# Side-chain changes in a minibinder against a Propionibacteriaceae HAD family phosphatase

The starting design was an 83-residue minibinder that laid two helices against its target, a HAD family phosphatase from Propionibacteriaceae.

Target sequence, possibly one domain of the protein: MIRTVVFDFGKVLASGEGVIEEAAALLGVPEQDYARVYWAGRTAYDAGCSDAEYWTPVLAALGKPTTPEMIDRLARLDARLWAVMRPTARELLRDVRAAGRTVAVLSNAPFSVDLAFADADYAPDADLWFVSASMGIVKPNPAIYTRVEEGTETAAGEIAFIDDSALNVSAALRAGWTAHLWSSDADSRAWLTQIGVLPRR

Starting binder: SKEEQKFQEHYKMFKIIMKELDESMKEYEEEIKQFEEAPKDGDPDSKEELQEFLPEFEEEFAEMFEALEELYEMMKEMAKELQ

This is the structural model for those sequences.
């Protein structure tokens, strides 16, 4: 029986609306130019490099000032935009908890986003938050799945997982979890109903 | 059966990662072709761009191959249980 449901955050719970567009507009640069440099170093940021280590090369590549003030402004904007949970996803978290399951979030995200999660009104709708930068481990590294098993005190065979990355889902399957590739909030609900987490309507 | 369902889940992921790998290989071939078709007028940026691209491709490729290898081994063990 599934005792714990683990959700990826990006895409799965959050649309990330505006993360490229608003920052590119702030800097006065084309969105494609910003997006290229934004994603190029993202893995290191998710693994725990500092705001300065991530944003300095982003700004430098765009010919923009690399001041602490600009770095802080971008880190706060980026974190605020990522930390917007869709209402239908929030309802899903609440329904899973109401069904008697532990809810956890497992996110590849930087420290700045982890702080935004802690301040969010939806923070209590998950029982546990596992953020890659705070652990120094990223999906799909096997160690992160072990950390979640330990933190939730849940055996691998009792964990269900939803993530939008095939590599992250594949790694969860290797860990012995029941796992699902995300496509929509409606699909997530249907799958959780199919596996007996949510009651049939 | 539950065993058949688990096998199909792993096989589905295997196929998805195989498709992603194919797409990455096509991107790699496109980059090499563009480098070979660039004018031989001594544009150093084209060569330097290729040299930066190759390590990133290698990392992505290695991660996909590792996932495929592990999925294959799991499916092979599941197939023994289904017989």
């Amino acid at each position: 029986m599934i005792r714990t449901v683990v959700f990826d955050f990006g895409k799965v719970l959050a649309s990330g609306e505006g993360v490229i567009e608003e920052a590119a507009a702030l800097l006065g640069v084309p969105e494609q130019d910003y997006a290229r440099v934004y994603w190029a170093g993202r893995t290191a940021y998710d693994a725990g490099c500092s705001d300065a280590e991530y944003w300095t090369p982003v700004l430098a590549a765009l010919g923009k000032p690399t001041t602490p003030e600009m770095i802080d402004r971008l880190a706060r904007l980026d974190a605020r935009l990522w930390a917007v949970m869709r209402p239908t996803a929030r309802e899903l978290l609440r329904d899973v908890r109401a069904a008697g399951r532990t809810v956890a979030v497992l996110s590849n995200a930087p420290f700045s986003v982890d702080l935004a999660f802690a301040d969010a009104d939806y923070a209590p709708d998950a029982d546990l938050w596992f953020v890659s930068a705070s652990m120094g481990i990223v999906k799909p590294n096997p160690a992160i799945y072990t950390r979640v098993e330990e933190g939730t005190e849940t055996a691998a065979g009792e964990i269900a997982f939803i993530d939008d990355s095939a590599l992250n889902v594949s790694a969860a399957l290797r860990a012995g979890w029941t796992a699902h590739l995300w496509s929509s909030d409606a699909d997530s609900r249907a799958w959780l109903t199919q596996i007996g987490v949510l009651p049939r309507r | 059966s539950k065993e058949e369902q688990k096998f199909q889940e792993h096989y589905k992921m295997f196929k998805i990662i195989m498709k992603e790998l194919d797409e990455s290989m096509k991107e790699y071939e496109e980059e090499i072709k563009q480098f070979e078709e660039a004018p031989k007028d001594g544009d150093p940026d084209s060569k330097e761009e290729l040299q930066e691209f190759l390590p990133e491709f290698e990392e992505e490729f290695a991660e996909m191959f590792e996932a495929l290898e592990e999925l294959y081994e799991m499916m092979k063990e599941m197939a023994k249980e289904l017989q």

The site was mostly helical. From the binder's first helix, H10 rested on target L173, M13 covered target A166, V169 and L173, and I17 met target A166 and L167, while I16 reached L181 on a target strand. From the second helix, E70 and M74 both lay against target R174, with E70 forming a salt bridge.

Every structure and effect described here was computed by a model, and none was measured. Each step changed the incumbent, the best design up to that point, and was judged against it. All changes were to the binder.

## Step 1: L71→F

L71, on the binder's second helix, only grazed target S170. With L71→F present, the binder's predicted hold on the target loosened, and the starting design remained the incumbent.

The variant could not be placed on the target with confidence, so its contacts were unknown. A rigid aromatic ring may have been a poor fit for the space that leucine occupied.

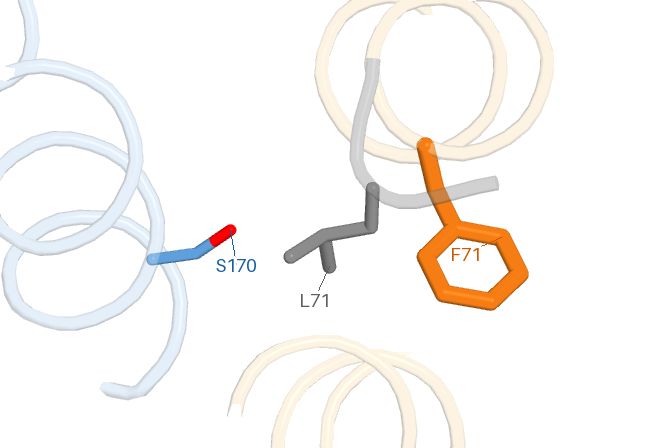
L71→F beside target S170, with the old side chain in gray, the new one in orange and the target in blue. The close-ups each come from a single predicted structure, whose polar contacts are dashed; the description keeps to bonds found in a majority of the models.

## Step 2: H10→N + A67→L

H10 rested on target L173, and A67, on the second helix, lightly touched target L167 and S170. The call for H10→N + A67→L was that predicted binding went sharply down. Neither change was kept.

No reliable pose emerged. Asparagine offers a leucine less flat surface than histidine does, and a larger residue at binder position 67 may have crowded the target helix. Either could have caused the loss.

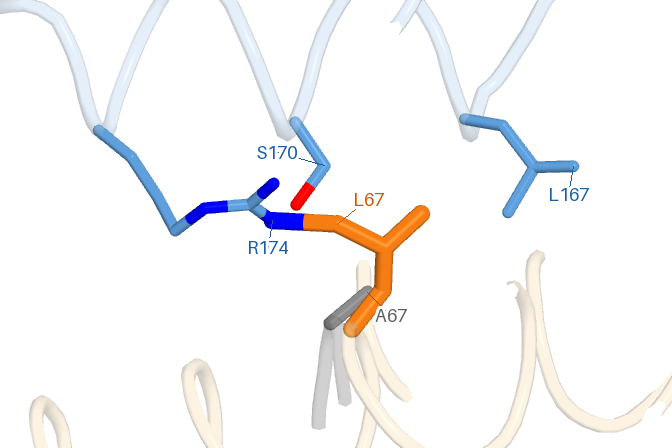
A67→L with target L167, S170 and R174.

## Step 3: E9→R

E9, on the first helix, made marginal contact with target L173. When E9→R was put into the binder, predicted affinity fell, and the change was dropped.

The model settled on no trustworthy arrangement of the complex. Reversing the charge may have been unfavorable near a site that includes target R174, but there were no contacts to support that reading.

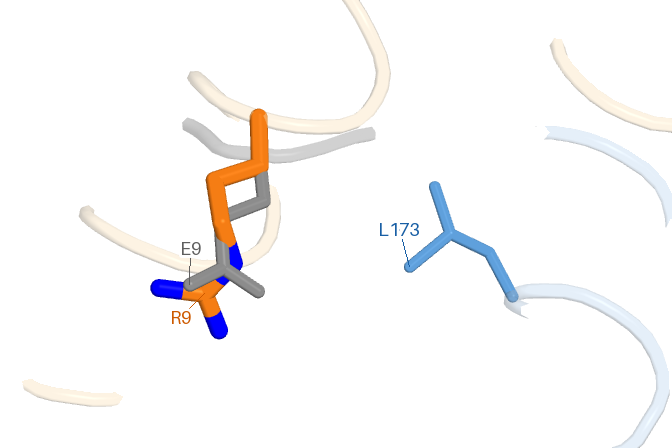
E9→R next to target L173.

## Step 4: M13→S + E63→P

M13 spanned target A166, V169 and L173, while E63, on the second helix, brushed target L167. As far as predicted binding went, M13→S + E63→P was strongly detrimental, and the starting design stayed in place.

The binder's placement became uncertain. Serine removes most of the nonpolar surface that covered the target's hydrophobic patch, and proline breaks the backbone hydrogen bonding of a helix. Both were plausible causes, and the step could not separate them.

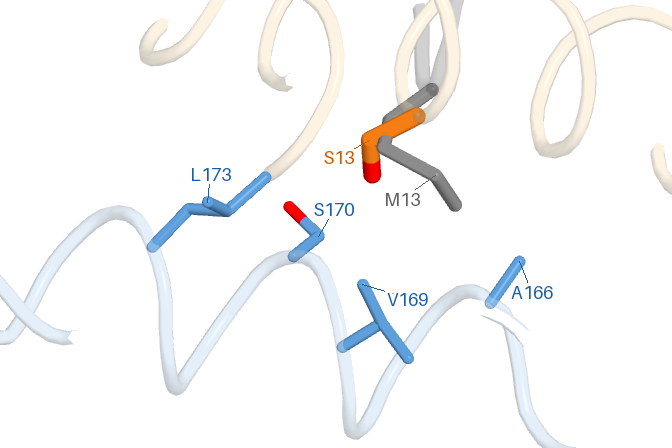
M13→S facing target A166, V169, S170 and L173.

## Step 5: E9→D + M13→V

E9 sat at the edge of target L173, and M13 lay across target A166, V169 and L173. The E9→D + M13→V form of the binder was predicted to grip the target more tightly, and it became the incumbent.

D9 still only skimmed target L173. V13 kept target A166 and L173 and exchanged V169 for S170, while binder I16 gained a contact with target A166. A compact hydrophobic side chain may have let the helices sit together more snugly, although this step alone could not assign the gain to valine.

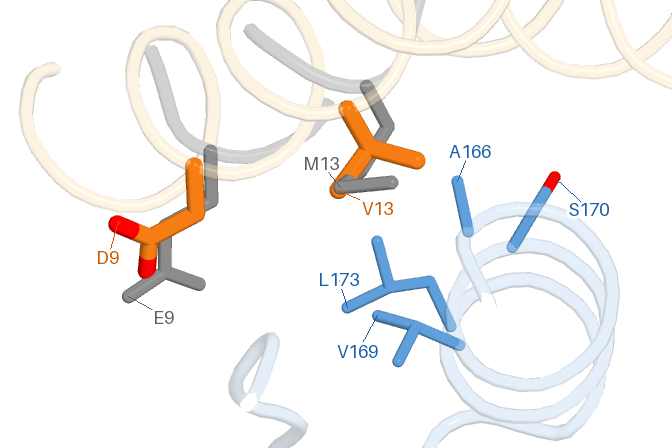
E9→D + M13→V with target A166, V169, S170 and L173.

## Step 6: E20→K + E56→N

E20, on the first helix, grazed target A166, and E56, on the second, grazed target A40. The predicted consequence of E20→K + E56→N was weakened binding, so the incumbent stood.

K20 lay against target L181 and hydrogen-bonded to the backbone of target W182, while N56 had no lasting contact. The new contacts did not explain the decline. Together the changes removed two negative charges and added a positive one, which may have mattered more than one hydrogen bond.

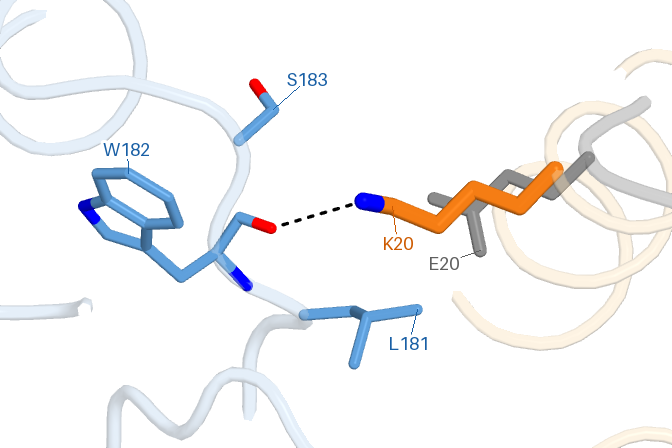
E20→K with target L181, W182 and S183, the old binder overlaid on the new pose.

## Step 7: E31→Q + L71→I

E31, on the first helix, had no regular contact with the target, whereas L71 in this incumbent sat against target S170. Provided E31→Q + L71→I was present, the modelled hold on the target slackened. The pair was discarded.

Q31 stayed clear of the target and I71 still met target S170, so the contacts gave no explanation. Alongside step 1, the result suggested that leucine's shape suited this position, though the change at position 31 could also have contributed.

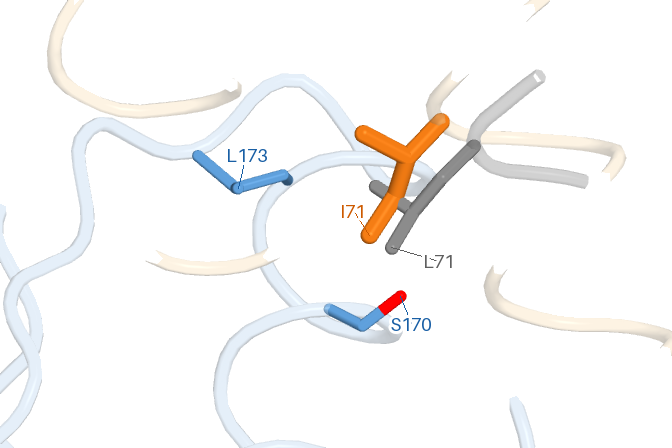
L71→I near target S170 and L173.

## Step 8: F53→L + E63→Q

Both residues belonged to the second helix, where F53 lay away from the interface and E63 just reached target L167. The call for F53→L + E63→Q was that predicted binding went up, and both changes were carried forward.

L53 remained off the interface, and Q63 touched target L167 as lightly as glutamate had. The contacts therefore did not account for the gain. A neutral amide may be easier to place beside a leucine than a charge, or L53 may have altered the binder's own packing.

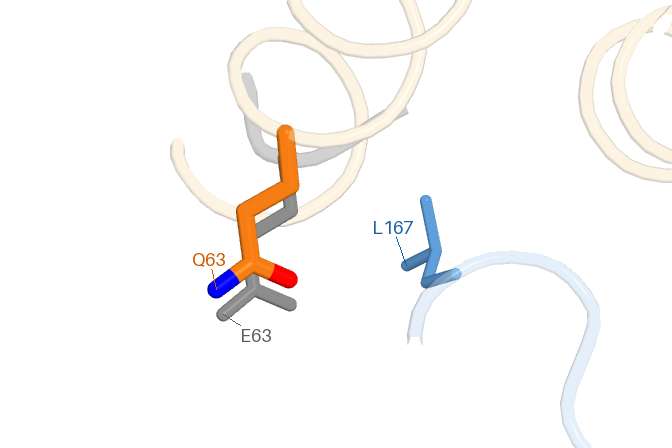
E63→Q beside target L167.

## Step 9: E70→W

E70 had begun with a salt bridge to target R174, but in this incumbent it touched that residue only slightly. When E70→W went into the binder, computed affinity for the target rose, giving a new incumbent.

W70 lay against both target L173 and R174. Binder E66 formed a salt bridge with target R174, and binder M74 lost its contact there. As a lone change, tryptophan could be credited with the gain. Its broad indole probably covered the leucine and the arginine's side chain together, while the neighboring glutamate supplied the charge pairing.

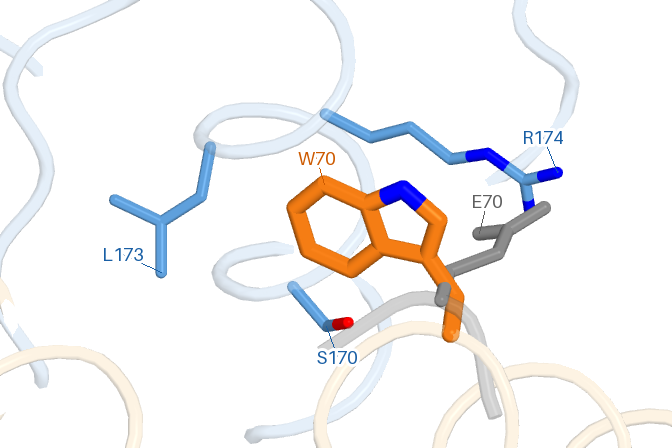
E70→W with target S170, L173 and R174.

## Step 10: I17→T + E31→K

I17 rested on target A166, and E31 was outside the interface. For predicted binding, I17→T + E31→K was detrimental, and it was not retained.

T17 kept only a faint contact with target A166, and K31 made no consistent contact. Elsewhere, binder Q5 met target Q194, and binder K12 lay against target L181 and hydrogen-bonded to its backbone. These additions apparently did not make up for a smaller, more polar residue over target A166, although the charge reversal at position 31 may have shared the blame.

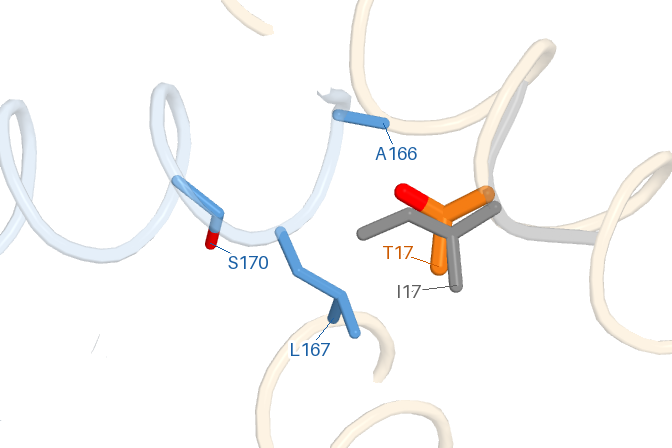
I17→T facing target A166, L167 and S170.

## Step 11: E20→G + Q63→V

E20 brushed target A166, while Q63 lightly touched target L167 and the loop residue P140. The E20→G + Q63→V form was expected to grip the target less tightly, and the incumbent was unchanged.

G20 lost touch with the target. V63 made fuller contact with target L167, which binder I17 now reached as well, so the contacts alone did not explain the loss. Glycine and, to a lesser degree, valine favor helices less than the residues they replaced, a cost that may have outweighed the added packing.

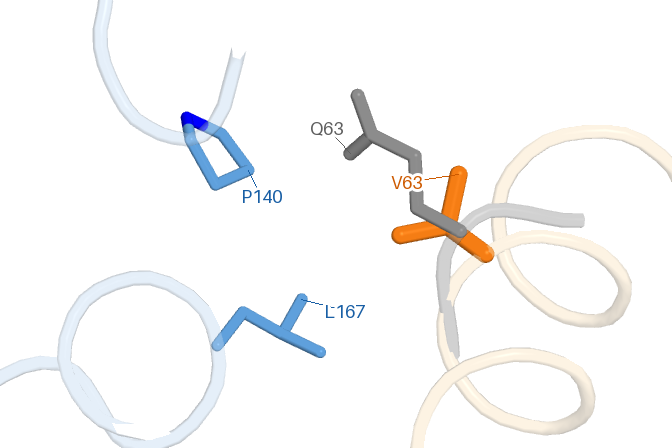
Q63→V with target P140 and L167.

## Step 12: I17→N

I17 provided a branched hydrophobic surface against target A166. The predicted consequence of I17→N was greatly weakened binding, and isoleucine was retained.

N17 still met target A166 and added a hydrogen bond to target S170, but binder V13 lost its contact with target A166. With no second change involved, this was the clearest evidence on position 17. Burying an amide means stripping it of water, and one hydrogen bond probably could not repay both that cost and the disturbed packing.

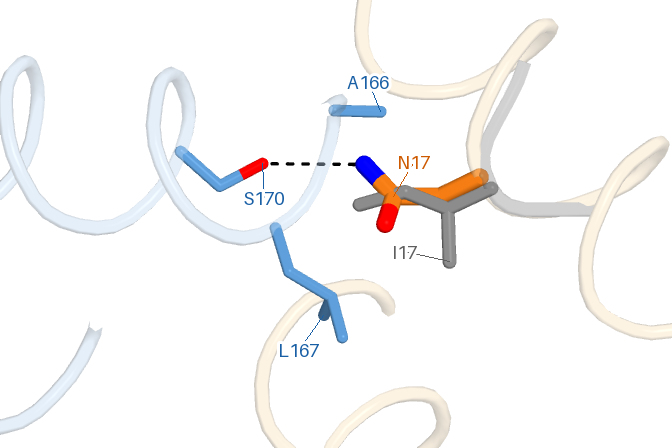
I17→N with target A166, L167 and S170.

## Step 13: I17→M + W70→Q

I17 sat on target A166, and W70 covered target L173 and R174. With I17→M + W70→Q present, the predicted hold on the target loosened greatly. Both changes were rejected.

M17 met target A166 and S170, but binder V13 again lost target A166. Q70 lay along target R174 and hydrogen-bonded to it without covering L173. Binder M74 regained target R174, while the salt bridge from binder E66 disappeared. Losing the indole probably hurt, given step 9, and methionine may also have fitted less well than isoleucine. Their shares could not be separated.

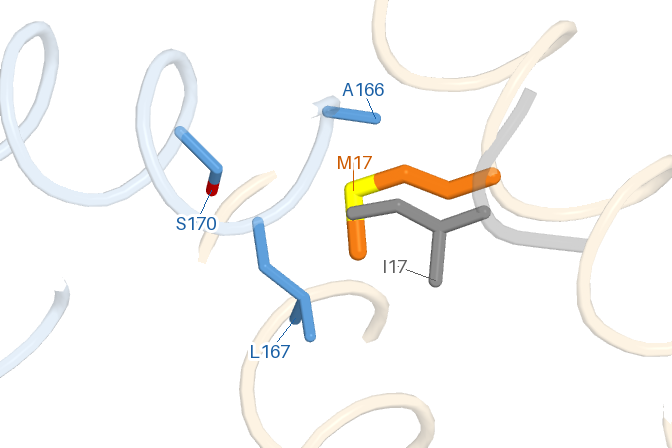
I17→M against target A166, L167 and S170.

## Step 14: E66→Y + W70→Y

E66, on the second helix, held the salt bridge to target R174, and W70 spanned target L173 and R174. The call for E66→Y + W70→Y was that computed binding went down, so E66 and W70 stayed.

Y66 lay against target R174 but could not pair with its charge. Y70 kept both of tryptophan's partners and added a hydrogen bond to the backbone of target L173. The lost salt bridge, the smaller ring at position 70, or both may have outweighed that bond.

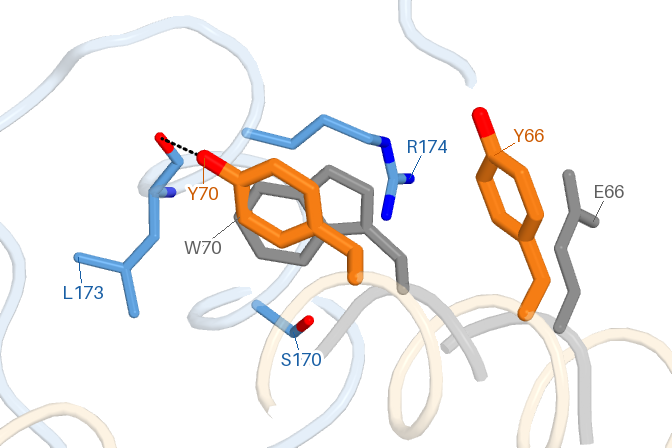
E66→Y + W70→Y with target S170, L173 and R174.

## Step 15: H10→Y + L50→D

H10 rested on target L173, while L50, early in the second helix, had no regular target contact. When H10→Y + L50→D was introduced, predicted affinity rose, and this variant became the incumbent.

Y10 had the same partner as histidine, and D50 stayed off the interface. A larger aromatic face may have covered target L173 better, which would also fit the loss seen with asparagine in step 2. Aspartate could have helped indirectly through charge or the binder's fold, so neither change could take sole credit.

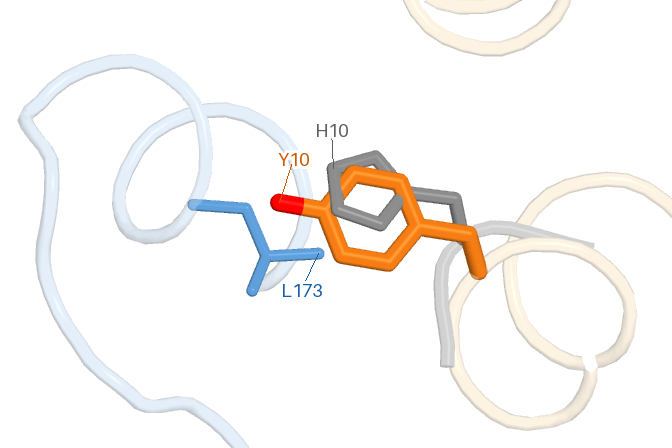
H10→Y beside target L173.

## Step 16: D9→E

D9 had no lasting target contact in this incumbent. As far as predicted binding went, D9→E was about neutral, and aspartate was kept.

The longer E9 reached target H180 with a hydrogen bond, which brought no clear benefit, perhaps because water competes well at the rim. Either acid thus seemed acceptable here, unlike the arginine of step 3. This also suggested that V13 had driven the gain in step 5, although the rest of the binder had since changed.

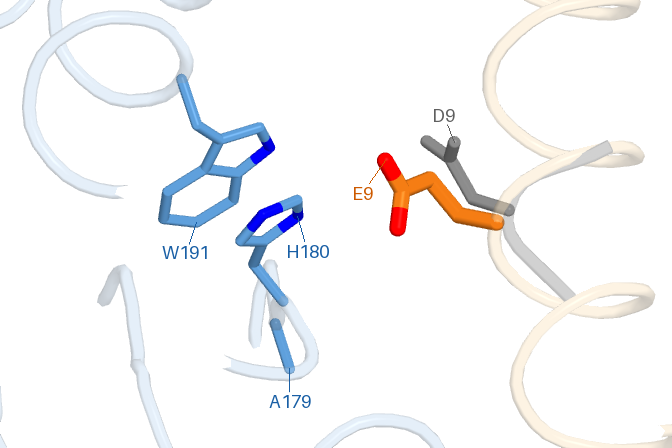
D9→E with target A179, H180 and W191.

## Step 17: E20→Q + Q34→E

Neither E20 nor Q34, both on the first helix, consistently touched the target in this incumbent. The E20→Q + Q34→E form was predicted to grip the target about as tightly, and it did not displace the incumbent.

Q20 skimmed target A166, and E34 stayed clear. The pair preserved net charge and used helix-friendly residues of similar size, which may explain why it was tolerated when the pairs containing K20 or G20 were not.

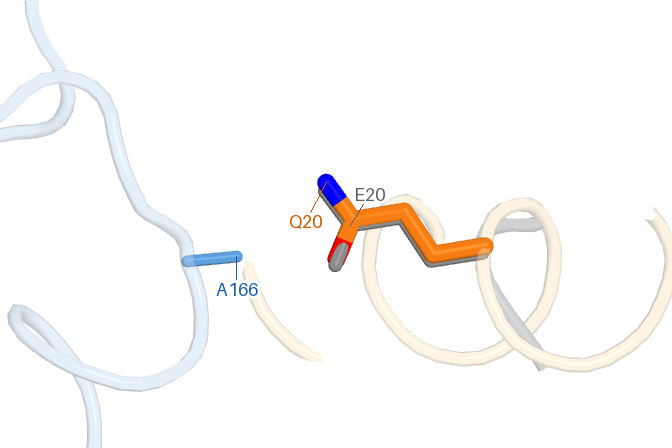
E20→Q near target A166.

## Step 18: Q5→L + P39→I

Q5, near the start of the first helix, grazed target Q194, while P39 lay in the binder's loop, away from the target. The predicted consequence of Q5→L + P39→I was much weaker binding, and the pair was dropped.

L5 still only grazed target Q194 and I39 made no regular contact, yet the binder shifted on the target. The local contacts did not explain this. Proline may have helped set the loop between the helices, or leucine may have favored a different placement.

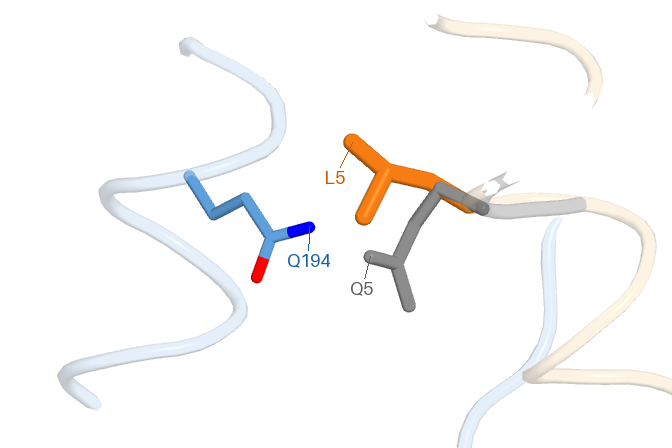
Q5→L next to target Q194.

## The resulting design

The best design was the incumbent from step 15, carrying E9→D + H10→Y + M13→V + L50→D + F53→L + E63→Q + E70→W. It was predicted to bind far better than the starting design, and its interface was modelled with confidence.

Final binder: SKEEQKFQDYYKVFKIIMKELDESMKEYEEEIKQFEEAPKDGDPDSKEEDQELLPEFEEEFAQMFEALEWLYEMMKEMAKELQ

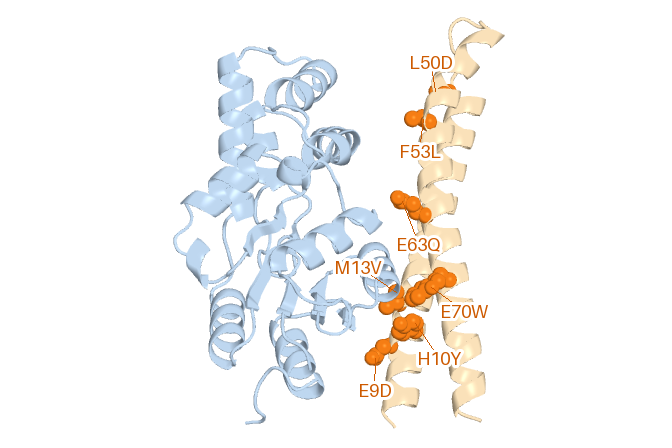
The whole final complex, with the target in pale blue, the binder in pale orange and the side chains that differ from the start as orange spheres.

## What the predictions favored against this target

The predictions favored close nonpolar packing along the target helix from A166 to R174. On the binder's first helix, compact V13 met target A166 and S170, I16 met target A166 and L181, and I17 met target A166 and L167. M64, on the second helix, also rested on target L167. Isoleucine was the preferred residue at binder position 17, where every variant with a substitute fared worse.

Around target L173 and R174, the predictions favored aromatic surface with an acid alongside. Binder Y10 and W70 shared target L173, W70 also covered target R174, and binder E66 supplied the salt bridge. Tryptophan had the most direct support, since it was introduced alone.

Among single changes, the ones to avoid were asparagine at binder position 17, arginine at 9 and phenylalanine at 71. Paired changes argued less directly against small polar residues at binder positions 10 and 13, bulk at 67, proline or glycine within the helices, and replacing the loop's P39. New hydrogen bonds repeatedly came without a predicted gain, and were a poor trade for hydrophobic fit.